The site on U6 snRNA-associated Sm-like protein LSm1 from Microsporidia poses a problem of mixed chemistry. It is built largely from strands, with aliphatic and aromatic side chains lying among charged ones, so a binder has to cover nonpolar surface without leaving buried polar groups unpaired. Variants of a nanobody were compared at this site, each made from and judged against the best so far, called the working design. All structures and outcomes were computed predictions, and none was tested experimentally.

Target sequence: MASGDFDDTRDYEKYLEQEVVVMLRDGRYLYGVMKSFDQFNSVTLDGVIERIFHDTRYAERRHELFIIRGENITMIGLSPPDVEEGLEQADFWALKNEILGL

Starting nanobody, numbered sequentially rather than by an antibody scheme: EVQLVESGGGVVQPGGSLRLSCAASGFTFSGYAMYWYRQAAGIERELIASIFLGGITRYVDSVKGRFTISRDNSENTMYLQMNSLRAEDTGLYYCARLPDAGAVSVDPSDDDMAYWGQGTLVTVSS

Predicted structure:
């Protein structure tokens, strides 16, 4: 029995039904309401804004529900989906293709 | 190179069954949600079944209870078992994959897919 597993699960309980930001290893940011998590730190988010950033630009899309495997999460925090001043909104697929080198 | 190859389509009578396969290569299959779409003549492509990481599945109402999506990660293959087939199930059936692993929408649009198979034709006629 590893004590860290229980602590990680308990850390997510404070996020249930809260507006969170989930920072992914692939550079995406997901804003939404956490509806569930499991013992492997997989998470579901509702009312999701998927946001990507490149240089001084950002782009976003909305989704109803996201399923997130815990291994892809670098950080979770309580956050509304505000956008920092000074960033210019771009087209999502255009920016994503630029980030991917397509 | 990512490739998706469908097979198993054919001609079948109403009430019959078919099992479609989607053979995947060029990526870590187990890391991705996989999707079945179908397209009848004159109609936009329709998401009909999804299989997510951890084995969660979803279906459009018109196929629920008749179709079963499954996957075998050791064979890099997704399946669609189609039972109680009806004339309205006639169409091209495609498998598809999103560009990202690990964190995905449960209701993606077809514009979100990065890869498509070539399709396998299912004809249900008496």
């Amino acid at each position: 029995m590893a004590s860290g597993d229980f602590d990680d699960t308990r850390d997510y309980e404070k996020y249930l039904e809260q507006e969170v930001v989930v920072m992914l290893r692939d550079g995406r940011y997901l804003y939404g309401v956490m509806k569930s998590f499991d013992q492997f730190n997989s998470v579901t988010l509702d009312g999701v804004i998927e946001r990507i950033f490149h240089d001084t630009r950002y782009a976003e899309r909305r989704h109803e529900l996201f399923i997130i495997r815990g291994e892809n999460i670098t950080m979770i925090g309580l956050s509304p989906p505000d956008v920092e001043e000074g960033l210019e909104q771009a087209d999502f697929w255009a920016l994503k293709n630029e980030i991917l080198g397509l | 190179e990512v490739q998706l190859v469908e097979s198993g389509g054919g001609v079948v009578q109403p009430g019959g069954s078919l099992r479609l396969s989607c053979a995947a290569s060029g990526f870590t299959f187990s890391g991705y949600a996989m999707y079945w779409y179908r397209q009848a003549a004159g109609i936009e492509r329709e998401l009909i079944a999804s299989i997510f990481l951890g084995g969660i599945t979803r279906y459009v109402d018109s196929v629920k209870g008749r179709f079963t999506i499954s996957r075998d990660n050791s064979e890099n293959t997704m399946y669609l078992q189609m039972n109680s087939l009806r004339a309205e199930d006639t169409g091209l059936y495609y498998c598809a994959r999103l560009p990202d692993a690990g964190a995905v929408s449960v209701d993606p649009s077809d514009d979100d897919m990065a890869y498509w198979g070539q399709g396998t034709l299912v004809t249900v006629s008496s």

In the starting model, CDR3 residues Gly102, Val104 and Val106 formed backbone hydrogen bonds with target Arg69, Ile67 and Leu65, much like an added strand. Binder Ala103 rested against target Leu24, Phe66 and Ile68, and Phe52 of CDR2 lay against target Ile67.

## Candidate 1: A101N

The CDR3 change A101N gave a large predicted gain and entered the working design. Ala101 had grazed target Arg28, whereas Asn101 grazed target Arg69. Elsewhere, binder Asp107 gained contact with target His63 and a hydrogen bond to the target Glu64 backbone. Binder Leu53, Asp100 and Ala103 lost, respectively, packing with target Arg69, a salt bridge to Lys96 and a hydrogen bond to Arg28. The benefit may have come from the loop settling differently, since the asparagine itself touched little.

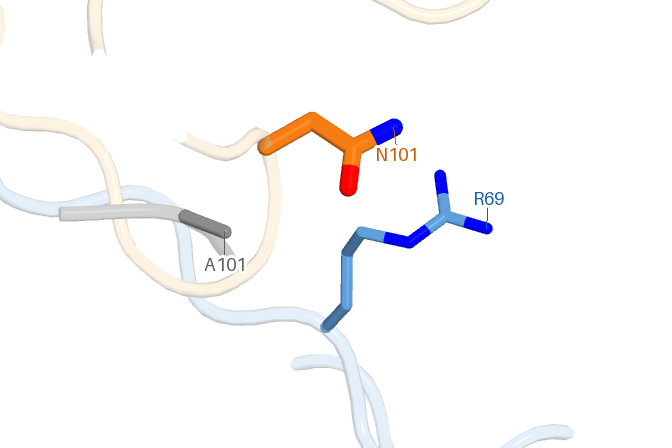
A101N is shown near target Arg69, with the old side chain gray, the new one orange and the target blue. Throughout, dashed lines are the polar contacts of just the one model drawn; only those that persist from model to model count as bonds in the text.

## Candidate 2: A103R

With A103R, predicted affinity fell sharply. The alanine methyl group had sat against target Leu24, Phe66 and Ile68, and the variant could not be placed reliably. This nonpolar patch probably had no room for a long, charged side chain.

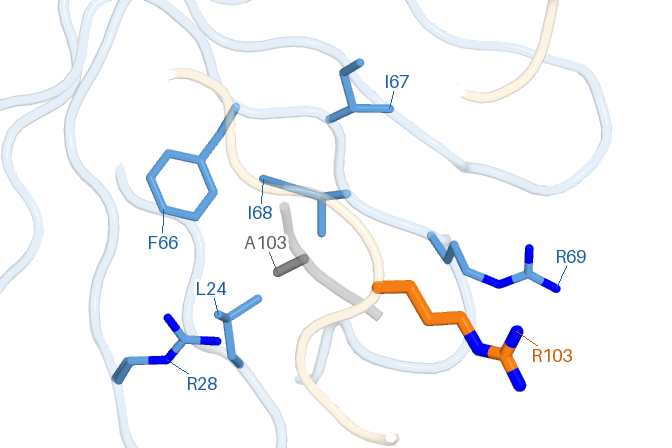
A103R is laid onto the earlier design's pose, beside target Leu24, Phe66 and Ile68.

## Candidate 3: N101L and A103W

The pair N101L and A103W came out far behind in the prediction. No dependable binding geometry emerged to replace the light touch of Asn101 on target Arg69 or the nonpolar contacts of Ala103. Neither change was isolated, but together with A103R the result suggested that position 103 could not take bulk, even when hydrophobic.

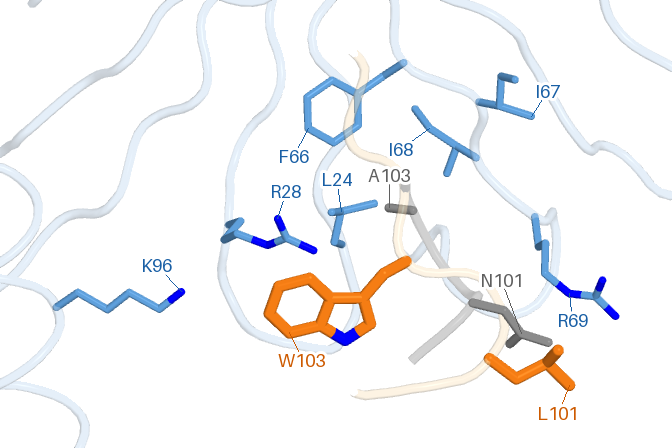
A103W and N101L are overlaid on the earlier design's pose, with target Leu24, Arg28, Phe66, Ile68 and Arg69.

## Candidate 4: G102Y and D111E

Combining G102Y and D111E in CDR3 left predicted affinity about the same, and neither was kept. Tyr102 preserved the backbone bond to target Arg69 and added contact with target Asn72. Glu111 lay against target Trp93, as Asp111 had, and also hydrogen-bonded to it. The extra contacts brought no evident advantage.

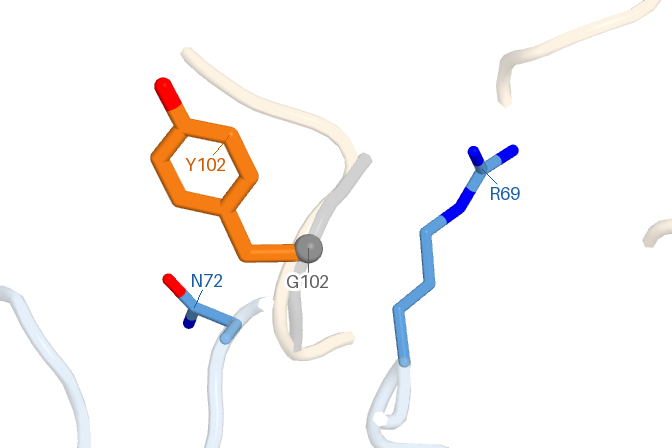
G102Y is shown with target Arg69 and Asn72.

## Candidate 5: L53Y and G102D

L53Y in CDR2, made with G102D, finished level in the prediction and was not adopted. Tyr53 met target Arg69 more fully than leucine had. Asp102 kept the backbone bond to that arginine and reached target Asn72, but sat near the like charge of target Glu71. Better packing and repulsion may have offset each other.

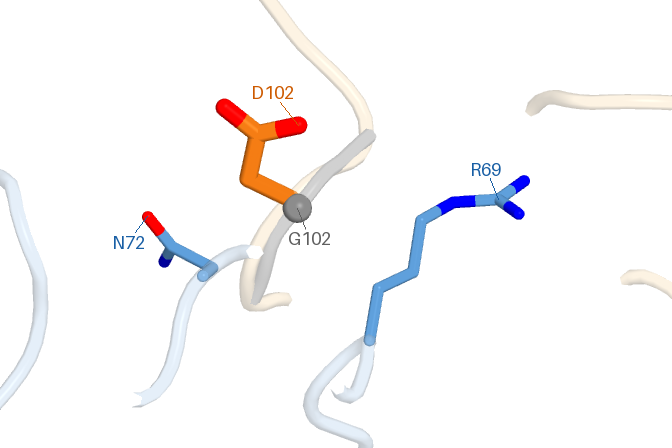
G102D appears beside target Arg69 and Asn72.

## Candidate 6: D107E

D107E in CDR3 produced a large predicted loss. Asp107 had fitted against target His63 and Glu64 and hydrogen-bonded to the Glu64 backbone. Glu107 lost these contacts while staying near that residue's negative charge. One extra methylene apparently moved the carboxylate out of bonding position.

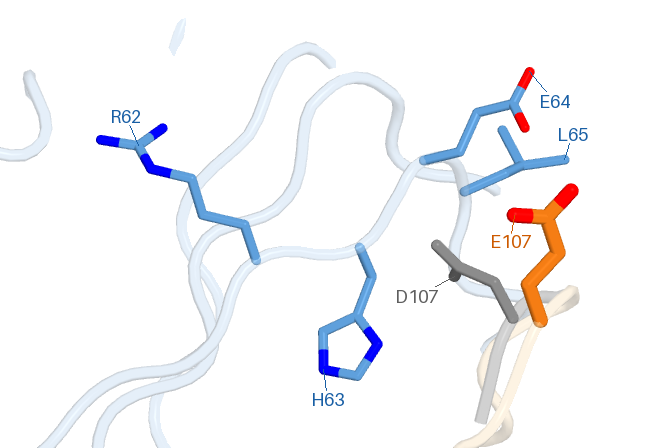
D107E is shown with target Arg62, His63, Glu64 and Leu65.

## Candidate 7: V104L and D112M

When V104L and D112M were made together in CDR3, predicted affinity dropped steeply. Leu104 retained the backbone bond to target Ile67 but lost valine's packing there, and binder Ala103 lost contact with target Leu24. Met112 touched target Arg61 and His63, whereas Asp112 had formed a salt bridge with Arg61 and rested on target Trp93. Either the missing charge pair or a poorer fit along the strand could have been responsible.

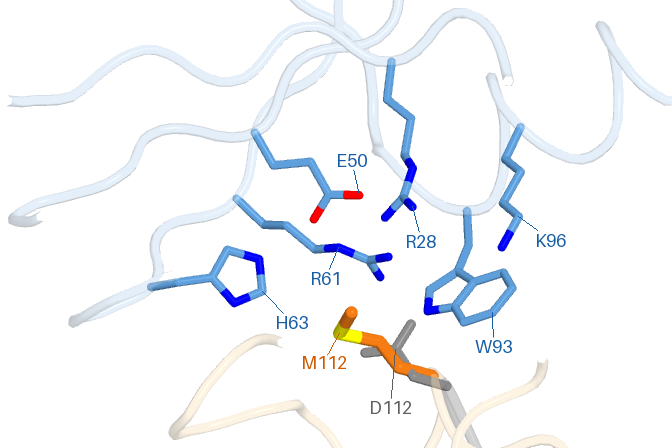
D112M is drawn among target residues including Arg61, His63 and Trp93.

## Candidate 8: D110P and D111E

D110P with D111E came out ahead in the prediction, and both CDR3 changes were carried forward. Position 110 had no persistent target contact before or after, and position 111 stayed against target Trp93, so the contacts did not explain the gain. Proline may have restrained the loop helpfully, though it was never tested alone.

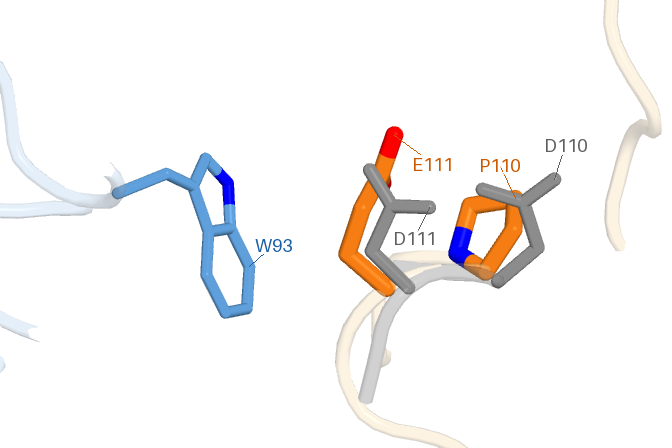
D110P and D111E are shown with target Trp93.

## Candidate 9: S105L

S105L lowered predicted affinity by a wide margin. Ser105, within the paired stretch of CDR3, had hydrogen-bonded to target His63 while nestling against it and target Phe66. With leucine, the placement of the nanobody became uncertain, plausibly because the hydroxyl was gone and a larger group crowded the site.

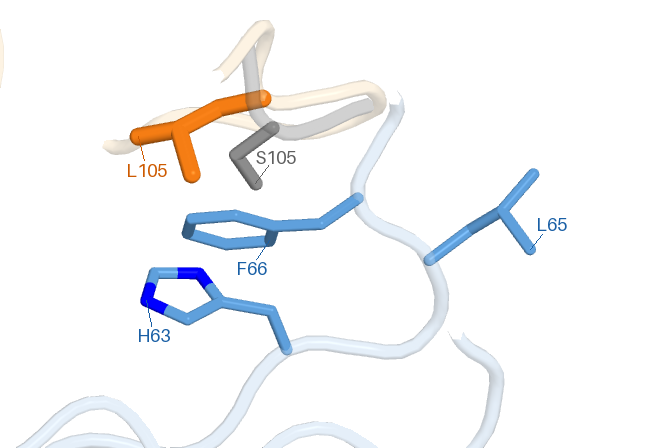
S105L appears with target His63, Leu65 and Phe66.

## Candidate 10: F52L

F52L in CDR2 brought a predicted gain and joined the working design. Both side chains lay against target Ile67. The backbone of binder Gly102 gained a hydrogen bond to target Asn72, while binder Ala103 and Val104 lost packing with target Ile68 and Ile67, respectively. The smaller hydrophobic residue may have let CDR3 shift favorably.

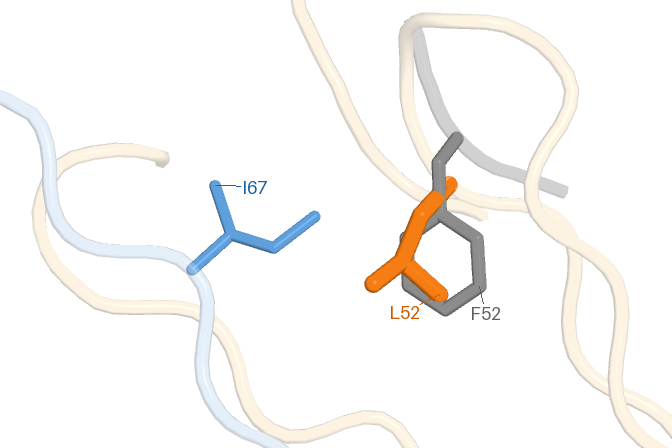
F52L is shown beside target Ile67.

## Candidate 11: R58Y

After R58Y in CDR2, predicted affinity was essentially unchanged, and arginine stayed. Tyr58 maintained contact with target Glu64 but gave up the salt bridge, suggesting that this charge pair was dispensable.

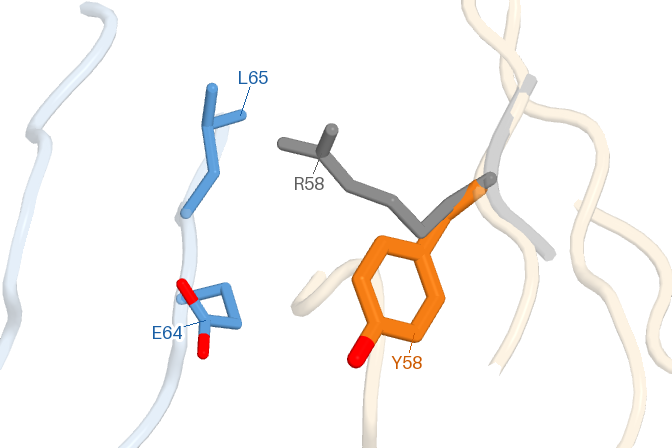
R58Y is drawn with target Glu64 and Leu65.

## Candidate 12: G102P and D112E

G102P and D112E together caused a large predicted loss. Gly102 had hydrogen-bonded to target Arg69 and Asn72, and Asp112 had engaged target Arg61 and Trp93, but the variant gave no trustworthy complex. Proline lacks an amide hydrogen and restricts the backbone, so it may have broken the pairing that tyrosine and aspartate preserved. The longer acid at position 112 could also have contributed.

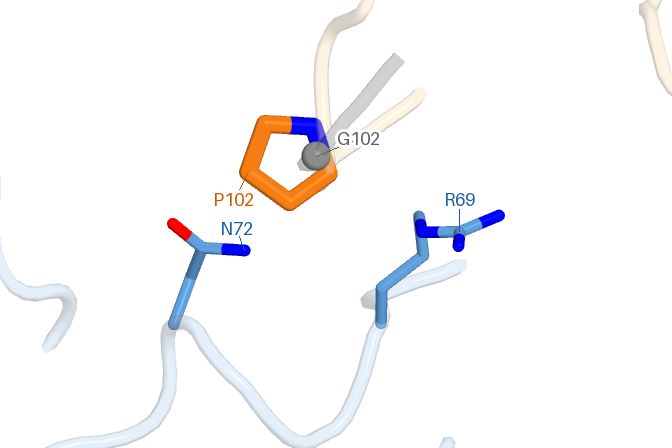
G102P is shown near target Arg69 and Asn72.

## Candidate 13: D107G and E111D

The candidate carrying D107G and E111D fell far behind in the prediction. Gly107 kept none of the aspartate's contacts with target His63 and Glu64, and binder Ser109 lost its hydrogen bond to target Arg61. Asp111 still rested on target Trp93, making position 107 the likelier cause, though the two were not separated.

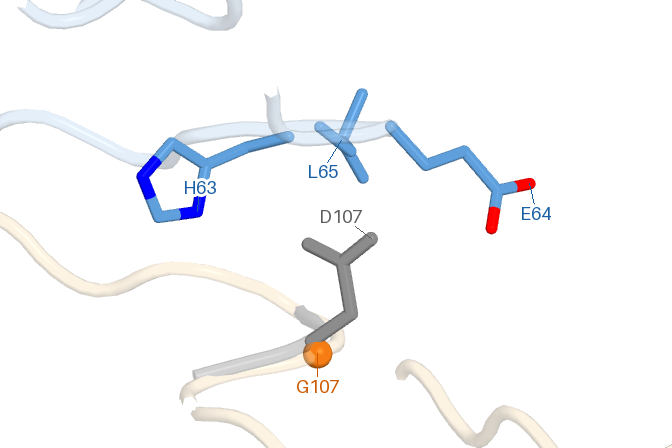
D107G appears with target His63, Glu64 and Leu65.

## Candidate 14: S109R

S109R in CDR3 made no appreciable difference to predicted affinity and was not retained. Arg109 traded serine's hydrogen bond to target Arg61 for packing against it and a bond to the target Arg62 backbone. Binder Asp112 meanwhile lost contact with target Trp93. These exchanges seemed to balance.

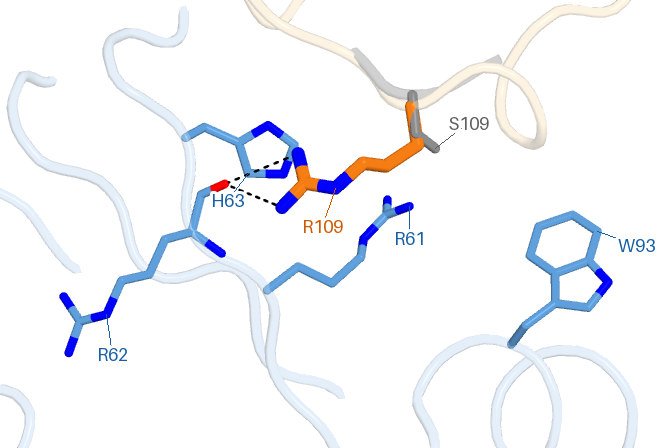
S109R is shown with target Arg61, Arg62, His63 and Trp93.

## Candidate 15: D107M and S109Q

With D107M and S109Q, predicted affinity fell greatly. Met107 only brushed target Glu64, without the aspartate's hydrogen bond or its contact with target His63. Gln109 kept a hydrogen bond to target Arg61 and added one to target Trp93, and binder Ala103 regained contact with target Ile68. Removing Asp107 probably outweighed these additions, in line with the other replacements there.

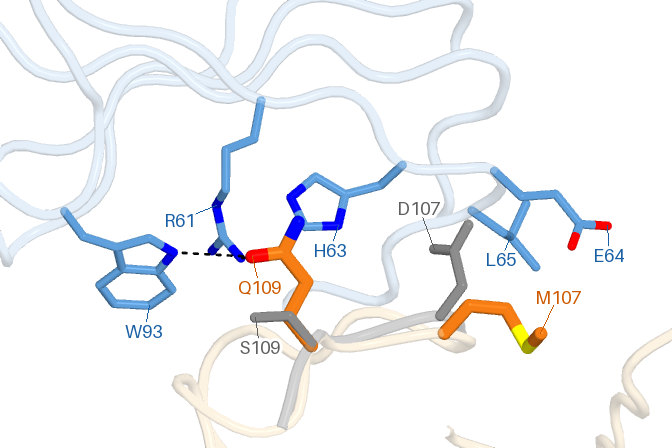
D107M and S109Q are drawn with target Arg61, His63, Glu64 and Trp93.

## Candidate 16: R58W

R58W roughly tied with the working design in the prediction and was set aside. Trp58 stayed against target Glu64, with a hydrogen bond in place of the salt bridge. As with tyrosine, a large neutral side chain appeared sufficient.

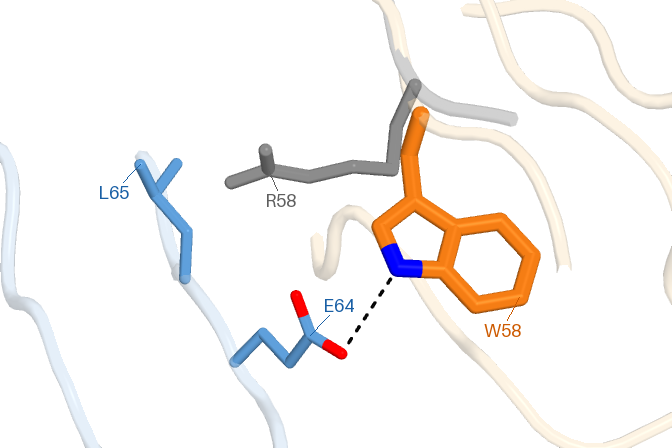
R58W appears beside target Glu64 and Leu65.

## The resulting design and what the predictions favored

The best design carried A101N, D110P, D111E and F52L. It came out far ahead of the start in the prediction, with a confidently modelled interface.

Final sequence: EVQLVESGGGVVQPGGSLRLSCAASGFTFSGYAMYWYRQAAGIERELIASILLGGITRYVDSVKGRFTISRDNSENTMYLQMNSLRAEDTGLYYCARLPDNGAVSVDPSPEDMAYWGQGTLVTVSS

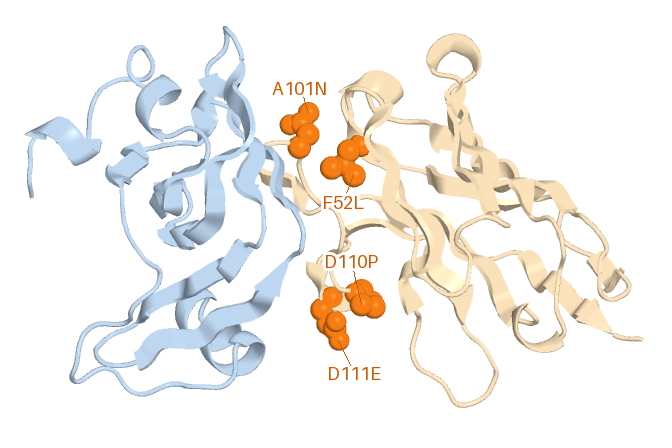
The whole final complex is shown with the target pale blue, the binder pale orange and side chains that differ from the start as orange spheres.

The predictions favored a CDR3 that paired its backbone at positions 102, 104 and 106 with target Arg69, Ile67 and Leu65. Between and beside these positions, they preferred compact side chains: Ala103 against target Phe66, Ser105 bonded to target His63, and Asp107 reaching the target Glu64 backbone. Leu52 suited target Ile67 better than phenylalanine did. Asn101 and the Pro110 and Glu111 pair also helped, perhaps through loop shape. Keeping Val104 and the salt bridge from Asp112 to target Arg61 looked prudent, on evidence from paired changes only.

Binder positions 58 and 109, and position 102 apart from proline, accepted the replacements tried without predicted benefit. The predictions argued against bulk at positions 103 and 105, against lengthening or removing the acid at 107, and, less certainly, against proline at 102.